# Recognizing a charged helical surface on ribosomal protein uL29

A helical surface crowded with carboxylates poses a problem of hydration: a binder must compensate for the water it strips from each charge while fitting the few nonpolar side chains in between. The site studied here, on the bacterial large ribosomal subunit protein uL29, was such a surface, and the binder was an antibody Fv. All structures were generated by a model, and the effects on binding were predicted from them rather than measured.

Target sequence: METKELRDMSADDLRNKRDALREEIAHLKLKKATSRLENPMSLKATKRDLARLETILREKTAAPK

Starting Fv: VH: QVQLVQSGAEVKKPGSSVKVSCKASGGSYRNLGISWVRQAPGQGLEWMGWILLSNGKTNYAQKFQGRVIITADESSNTAYMELNSLKSEDTAVYYCAKQLIFELPYYGPIIPTPMDIWGQGTMVTVSS VL: DIVLTQTPLSLPVSLGDQASISCRSSQSLVSSNGNNKLHWYLQKPGQSPKLLIYKASRQRSGVPDRFSGSGSGTDFTLKISRVEAEDLGVYFCSQNLRPNSQTFGAGTKLELK

Folding the sequences together gives this model.
Amino acid sequence: METKELRDMSADDLRNKRDALREEIAHLKLKKATSRLENPMSLKATKRDLARLETILREKTAAPK
Amino acid sequence: QVQLVQSGAEVKKPGSSVKVSCKASGGSYRNLGISWVRQAPGQGLEWMGWILLSNGKTNYAQKFQGRVIITADESSNTAYMELNSLKSEDTAVYYCAKQLIFELPYYGPIIPTPMDIWGQGTMVTVSS
Amino acid sequence: DIVLTQTPLSLPVSLGDQASISCRSSQSLVSSNGNNKLHWYLQKPGQSPKLLIYKASRQRSGVPDRFSGSGSGTDFTLKISRVEAEDLGVYFCSQNLRPNSQTFGAGTKLELK
Repeated sequence: METKELRDMSADDLRNKRDALREEIAHLKLKKATSRLENPMSLKATKRDLARLETILREKTAAPK
Repeated sequence: QVQLVQSGAEVKKPGSSVKVSCKASGGSYRNLGISWVRQAPGQGLEWMGWILLSNGKTNYAQKFQGRVIITADESSNTAYMELNSLKSEDTAVYYCAKQLIFELPYYGPIIPTPMDIWGQGTMVTVSS
Repeated sequence: DIVLTQTPLSLPVSLGDQASISCRSSQSLVSSNGNNKLHWYLQKPGQSPKLLIYKASRQRSGVPDRFSGSGSGTDFTLKISRVEAEDLGVYFCSQNLRPNSQTFGAGTKLELK
């Protein structure tokens, strides 16, 4: 996930993507809990993507007073 | 901000085809999808299908499966909707709309978002 | 297909009135992450539809605070707290729960008495 793509997205688009990443994390956690997670790095990578998105969303919504 | 500009109005005979273009400008994203929605005069809205501009993946409404072909030219950031075997009932305004479509790398479901930016509409009239 | 039923189909108002529009779904619109995949659009005469509310209650950026959405599962409501002339037009609810099927309600025409 490229930072440039995220910076080009609107705040509403980023909120929608945040929801999608949260759903992916929930799914991967379920796979891990049932020993079905084939790629152990997938959960960590998805969490990192979410953290990057949250930083950019905070920047876009921190409007000047 | 993404903007969508559609090709001009068309008058067609029954049995022919129409191909409407929708050029996206002001942004390019991996998840950028274009949906097509039509509205017959005085009627409601019908979703026809979407395409992801980055990879050409499509989904079609069951009603239009086999009659509609949605394509994209990634280099020009343009989507096309072709509707074949036109009938008078196909007379409508055809809209394209921006719709982010999430294909998540580790999770199987495709997740559509709402259609938030719409083109100006293209009137297609089918008459003999 | 998921059927969306809007009531009323026509809603005559005076400017300044509160307006309330209902959308009922034939199936639950709750996705696996708890989001209601129900959205509200306004189509003013001669214009393209514009997104007002998404995921039942989230106001799109730039939409006036007088628009609010509520509901969950199968029953949803759009409220306009004080109708202005610019709010007149046809309101559609829409669902996109699944990627291969998106549907709209028949619309509610908000018009002056």

The prefixes H: and L: mark the antibody's heavy and light chains, and unprefixed residues belong to the target. Numbering is sequential along each chain. Each variant was built on and compared with the best design so far, called the reference.

## H:R30S + H:I111L

The variant H:R30S + H:I111L ranked worse than the starting design and was discarded. In CDR-H1, H:Arg30 had lain against Glu5 and formed a salt bridge, whereas serine offered only a hydrogen bond. In CDR-H3, leucine failed to keep the contact of H:Ile111 with Ala20, suggesting that side-chain shape mattered there. H:Tyr29 also lost touch with Met9. Neither mutation could be singled out as the cause.

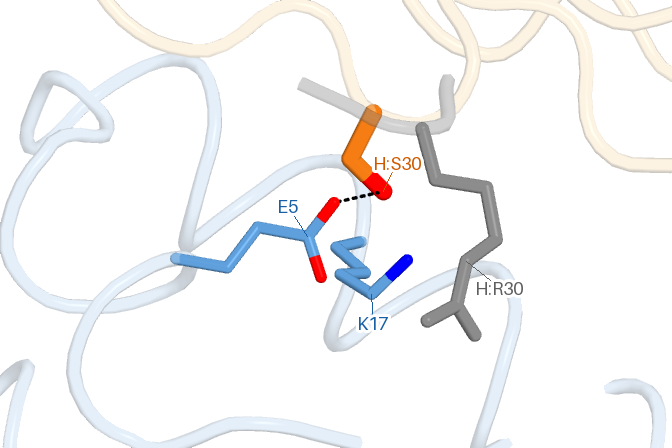
H:R30S near Glu5 and Lys17, with the old side chain in gray, the new one in orange and target residues in blue. Dashes in these pictures mark polar contacts in a single prediction; the description keeps to bonds found in a majority of the models.

## H:Y29N + H:Y106F

The predicted effect of H:Y29N + H:Y106F was neutral, so the reference stood. H:Tyr29 in CDR-H1 had covered Asp8 and Met9 and hydrogen-bonded to the Asp8 backbone; asparagine leaned on Glu5 instead. In CDR-H3, H:Phe106 preserved the tyrosine's backbone hydrogen bond to Glu24 and its packing against Glu24, Leu28 and Ser42, so the hydroxyl appeared dispensable.

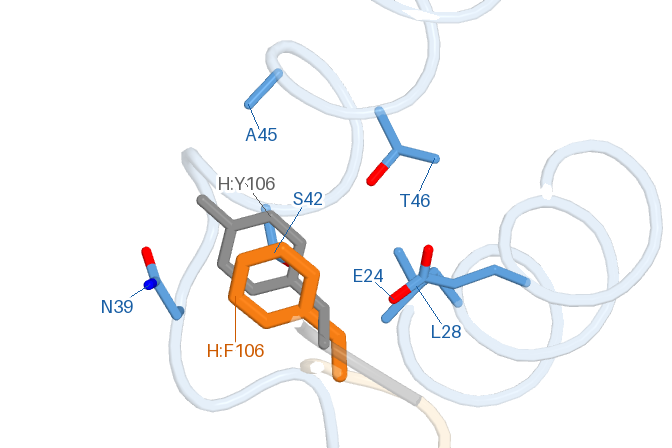
H:Y106F beside Glu24, Leu28 and Ser42.

## H:F102H

H:F102H, in CDR-H3, was computed to be unfavorable. Phenylalanine had spanned Asn16, Lys17 and Ala20, but histidine reached only the latter two. The alanine methyl group and the lysine's aliphatic stem probably suited a larger, less polar ring.

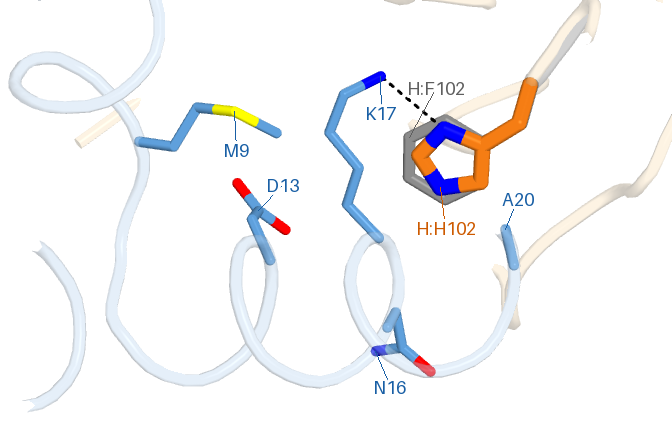
H:F102H among Asp13, Asn16, Lys17 and Ala20.

## H:Y106K + L:R60H

Together, H:Y106K + L:R60H underperformed in silico. Lysine kept none of the tyrosine's contacts with Glu24, Leu28 and Ser42, and neighboring H:Tyr107 lost its backbone hydrogen bond to Glu24, although H:Pro105 now touched that glutamate. In CDR-L2, histidine hydrogen-bonded to Asp12, which L:Arg60 had only grazed. Losing the aromatic packing seemed the likelier cause, though it was not tested alone.

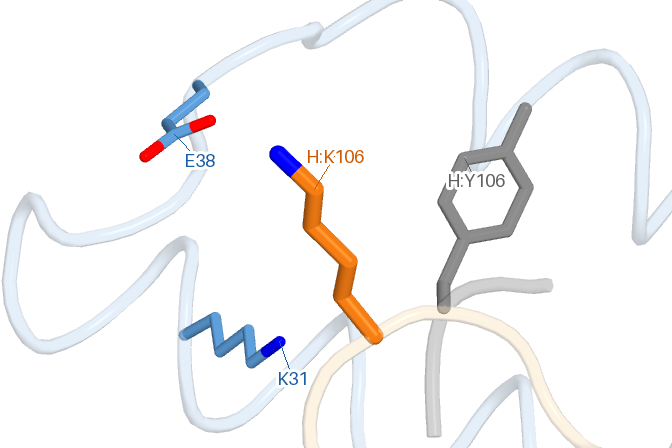
H:Y106K near Lys31 and Glu38, with the old binder superimposed on the new pose.

## H:T113S

The CDR-H3 mutation H:T113S ranked better and gave a new reference. Threonine and serine both rested against Asn16, so the contacts did not explain why removing one methyl group helped.

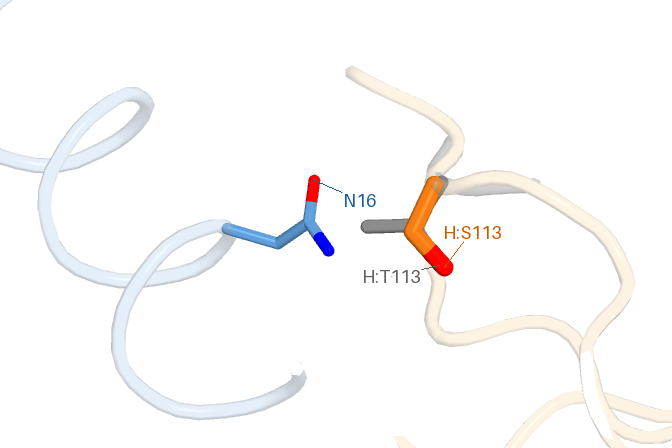
H:T113S next to Asn16.

## H:G108P + L:R60Y

For H:G108P + L:R60Y the predicted effect was positive, and both mutations were carried forward. H:Gly108 in CDR-H3 had lacked a stable partner, whereas proline lay against His27 and may also have stiffened the loop. Tyrosine turned the glancing contact of L:Arg60 with Asp12 into packing. Either ring, or both, could have supplied the gain.

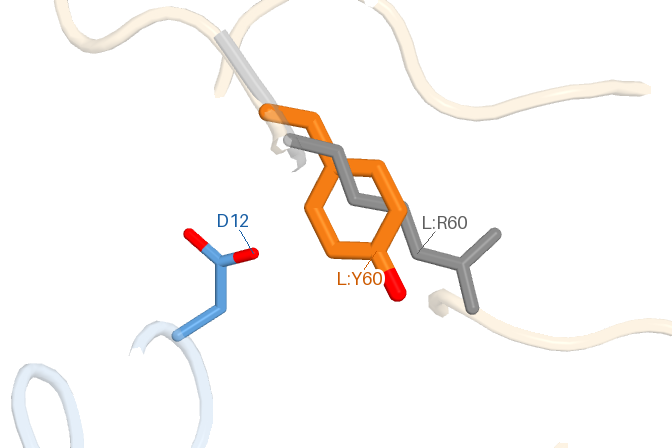
L:R60Y alongside Asp12.

## H:R30S + L:K55G

H:R30S + L:K55G outperformed the reference in silico and replaced it. By this stage H:Arg30 held Glu5 only through a backbone hydrogen bond, which serine kept while adding one from its side chain. In CDR-L2, glycine gave up the hydrogen bond of L:Lys55 to Asn16 and its salt bridge with Asp19.

New packing appeared elsewhere: L:Asn33 against Arg22, L:Asn35 against Asp19 and the framework residue L:Tyr54 against Asp12. Removing the lysine may have let the light chain settle closer, but the credit could not be divided between the mutations.

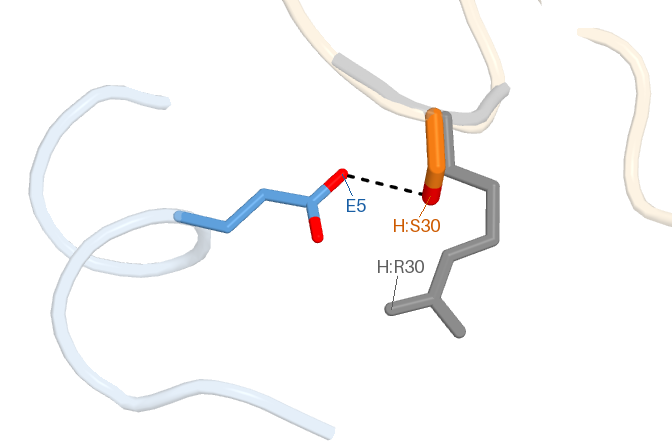
H:R30S beside Glu5.

## H:Q99I + L:S32L

The pair H:Q99I + L:S32L ranked level with the reference and was not adopted. Neither residue at H:99 in CDR-H3 engaged the target consistently. In CDR-L1, L:Ser32 had only brushed Glu23, while leucine bonded to it through the backbone and reached Ala26 and His27. L:Asn33 gained contacts too, but the salt bridge between L:Lys37 and Glu23 disappeared, perhaps offsetting these gains.

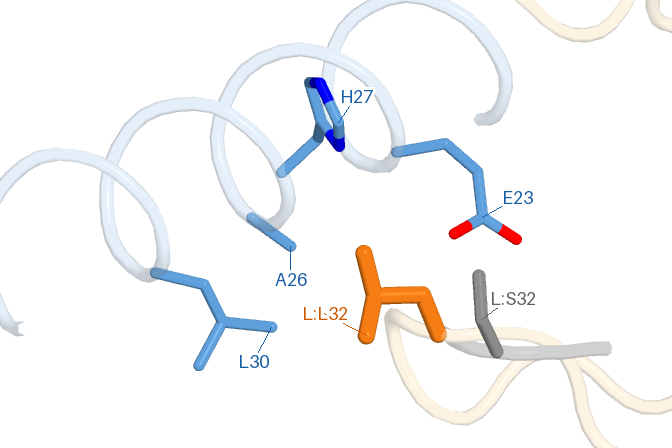
L:S32L with Glu23, Ala26, His27 and Leu30.

## H:P108E + H:I111R

H:P108E + H:I111R was computed to be strongly unfavorable. Glutamate abandoned the proline's contact with His27. Arginine retained the isoleucine's packing against Ala20 and Glu23, adding a salt bridge to Glu23 and a hydrogen bond to His27. However, H:Tyr107 lost both its hydrogen bond and its packing with Glu23. The arginine may have displaced a better partner, and the new carboxylate may have been unwelcome near an acidic surface.

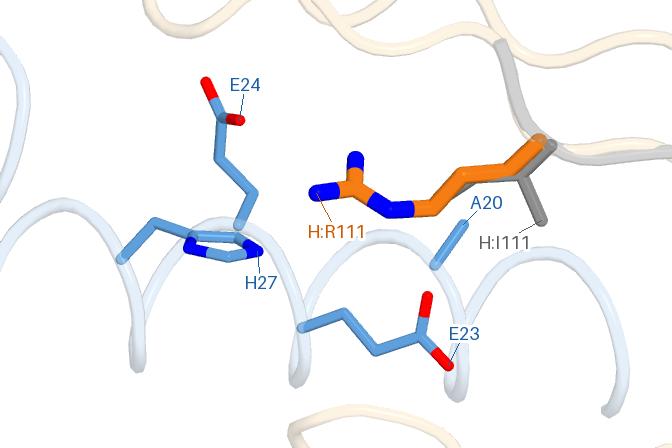
H:I111R among Ala20, Glu23, Glu24 and His27.

## H:Y29V

H:Y29V had essentially no predicted effect, and tyrosine was retained. Valine lost the contacts with Asp8 and Met9, while H:Ser30 exchanged its backbone hydrogen bond to Glu5 for packing. Like the earlier asparagine variant, this suggested that the tyrosine contributed little despite its contacts.

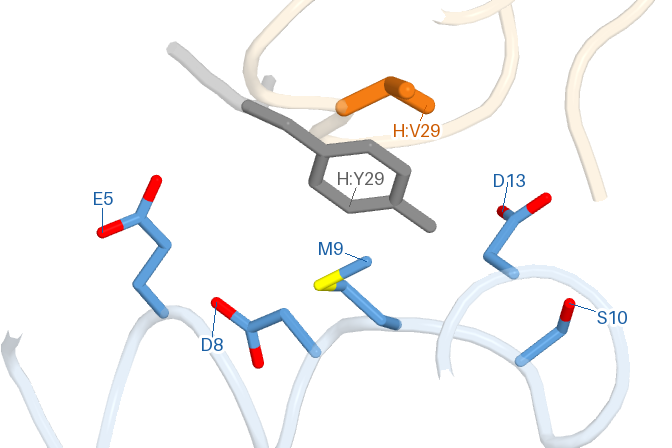
H:Y29V near Glu5, Asp8 and Met9.

## H:N31V + H:P114V

The predicted effect of H:N31V + H:P114V was negative. H:Asn31 in CDR-H1 had hydrogen-bonded to Lys17, which a valine side chain cannot do, and the replacement merely skimmed Glu5. At H:114 in CDR-H3, proline and valine alike hardly reached Asn16. H:Tyr107 also lost its hold on Glu23 and its packing against Glu24, so the cost may have come from the missing amide, an altered loop shape or both.

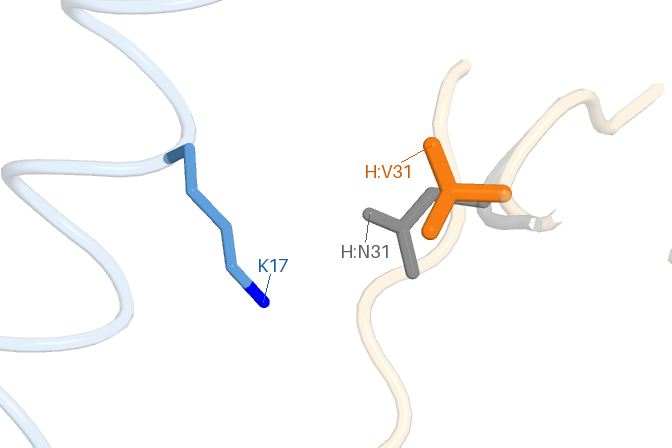
H:N31V next to Lys17.

## L:S32L

On its own, L:S32L was computed to be neutral, leaving the reference unchanged. In place of serine's faint contact with Glu23, leucine made a backbone hydrogen bond to it and lay across Glu23, Ala26 and His27. The L:Lys37 salt bridge again vanished, and H:Tyr29 parted from Met9. The added surface apparently only made up for what was lost.

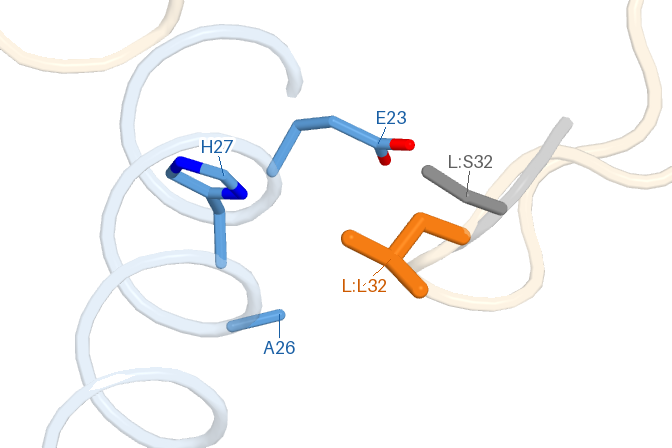
L:S32L beside Glu23, Ala26 and His27.

## H:Y106S + L:N33D

With H:Y106S + L:N33D, the design ranked far worse. Serine hydrogen-bonded to Glu24 through both backbone and side chain but lost all of the ring's packing. L:Asn33 in CDR-L1 had rested against Arg22 and Glu23; aspartate kept only the Glu23 contact and put a negative charge near both Asp19 and Glu23. H:Tyr107 also let go of Glu23. Lost packing and charge repulsion plausibly acted together.

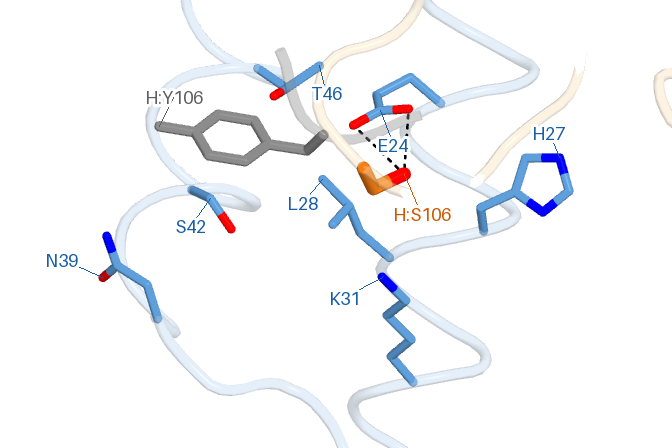
H:Y106S with Glu24, His27, Leu28 and Ser42.

## L:K37Q

The single CDR-L1 mutation L:K37Q underperformed by a wide margin in silico. Lysine had formed a salt bridge with Glu23, whereas glutamine made no lasting contact, and L:Asn35 no longer lay against Asp19. A carboxylate surrounded by binder residues has less access to water, which probably made this countercharge valuable. The L:S32L variants had lost the bridge at no net cost, but they kept the lysine and gained other contacts.

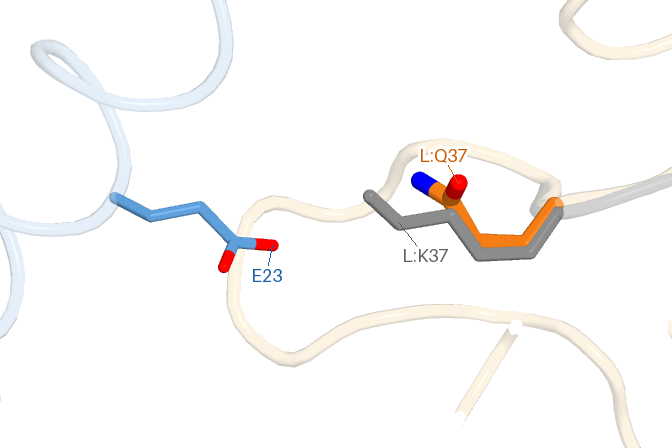
L:K37Q near Glu23.

## H:Y107R + L:N33E

H:Y107R + L:N33E had a strongly negative predicted effect. H:Tyr107 in CDR-H3 had hydrogen-bonded to Glu23 and stretched over Glu23, Glu24 and His27. Arginine, despite its complementary charge, found no stable partner. L:Glu33 preserved the asparagine's packing against Arg22 and Glu23 but brought another acid to this region, so either mutation could have been costly.

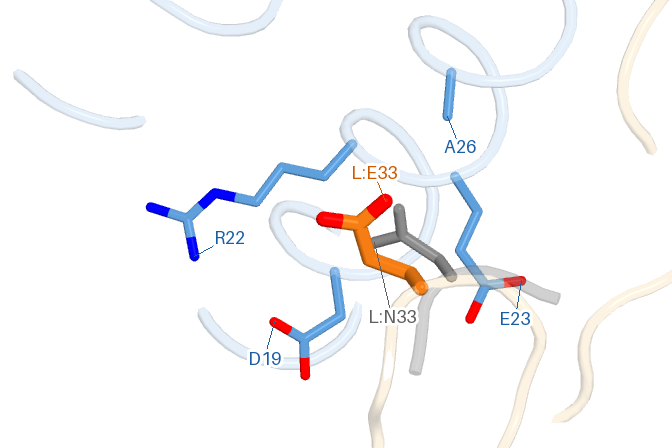
L:N33E among Asp19, Arg22, Glu23 and Ala26.

## The resulting design

The best design carried H:R30S + H:G108P + H:T113S + L:K55G + L:R60Y. It ranked far better than the starting Fv, and its interface was predicted with confidence.

Final Fv: VH: QVQLVQSGAEVKKPGSSVKVSCKASGGSYSNLGISWVRQAPGQGLEWMGWILLSNGKTNYAQKFQGRVIITADESSNTAYMELNSLKSEDTAVYYCAKQLIFELPYYPPIIPSPMDIWGQGTMVTVSS VL: DIVLTQTPLSLPVSLGDQASISCRSSQSLVSSNGNNKLHWYLQKPGQSPKLLIYGASRQYSGVPDRFSGSGSGTDFTLKISRVEAEDLGVYFCSQNLRPNSQTFGAGTKLELK

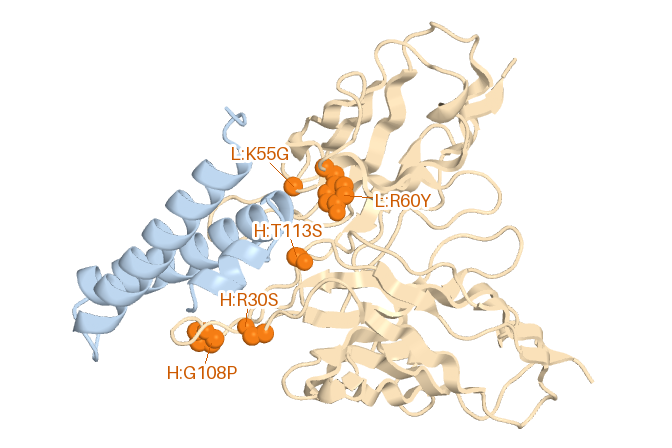
The final complex, with the target in pale blue, the binder in pale orange and the side chains that differ from the start as orange spheres.

## What the site asked of a binder

The predictions favored a CDR-H3 that laid rings and nonpolar side chains along the helical surface: H:Phe102 and H:Ile111 around Ala20, tyrosine or phenylalanine at H:106 against Leu28, and H:Tyr107 across Glu23, Glu24 and His27. Positive charge was favored where it was well placed, most clearly at L:Lys37 opposite Glu23, and H:Asn31 appeared to be a useful polar partner for Lys17. Serine was preferred at H:113, while H:Pro108 with L:Tyr60, and H:Ser30 with L:Gly55, were supported only as pairs. Positions H:29 and L:32 tolerated the changes tried.

The predictions disfavored histidine at H:102 and glutamine at L:37. Paired mutations also argued against acids at L:33 or H:108 and against giving up the rings at H:106 and H:107. Acidic as the site was, no variant that introduced a lysine or arginine ranked better, and the modelled interface favored keeping its aromatic packing and the established partners of Glu23.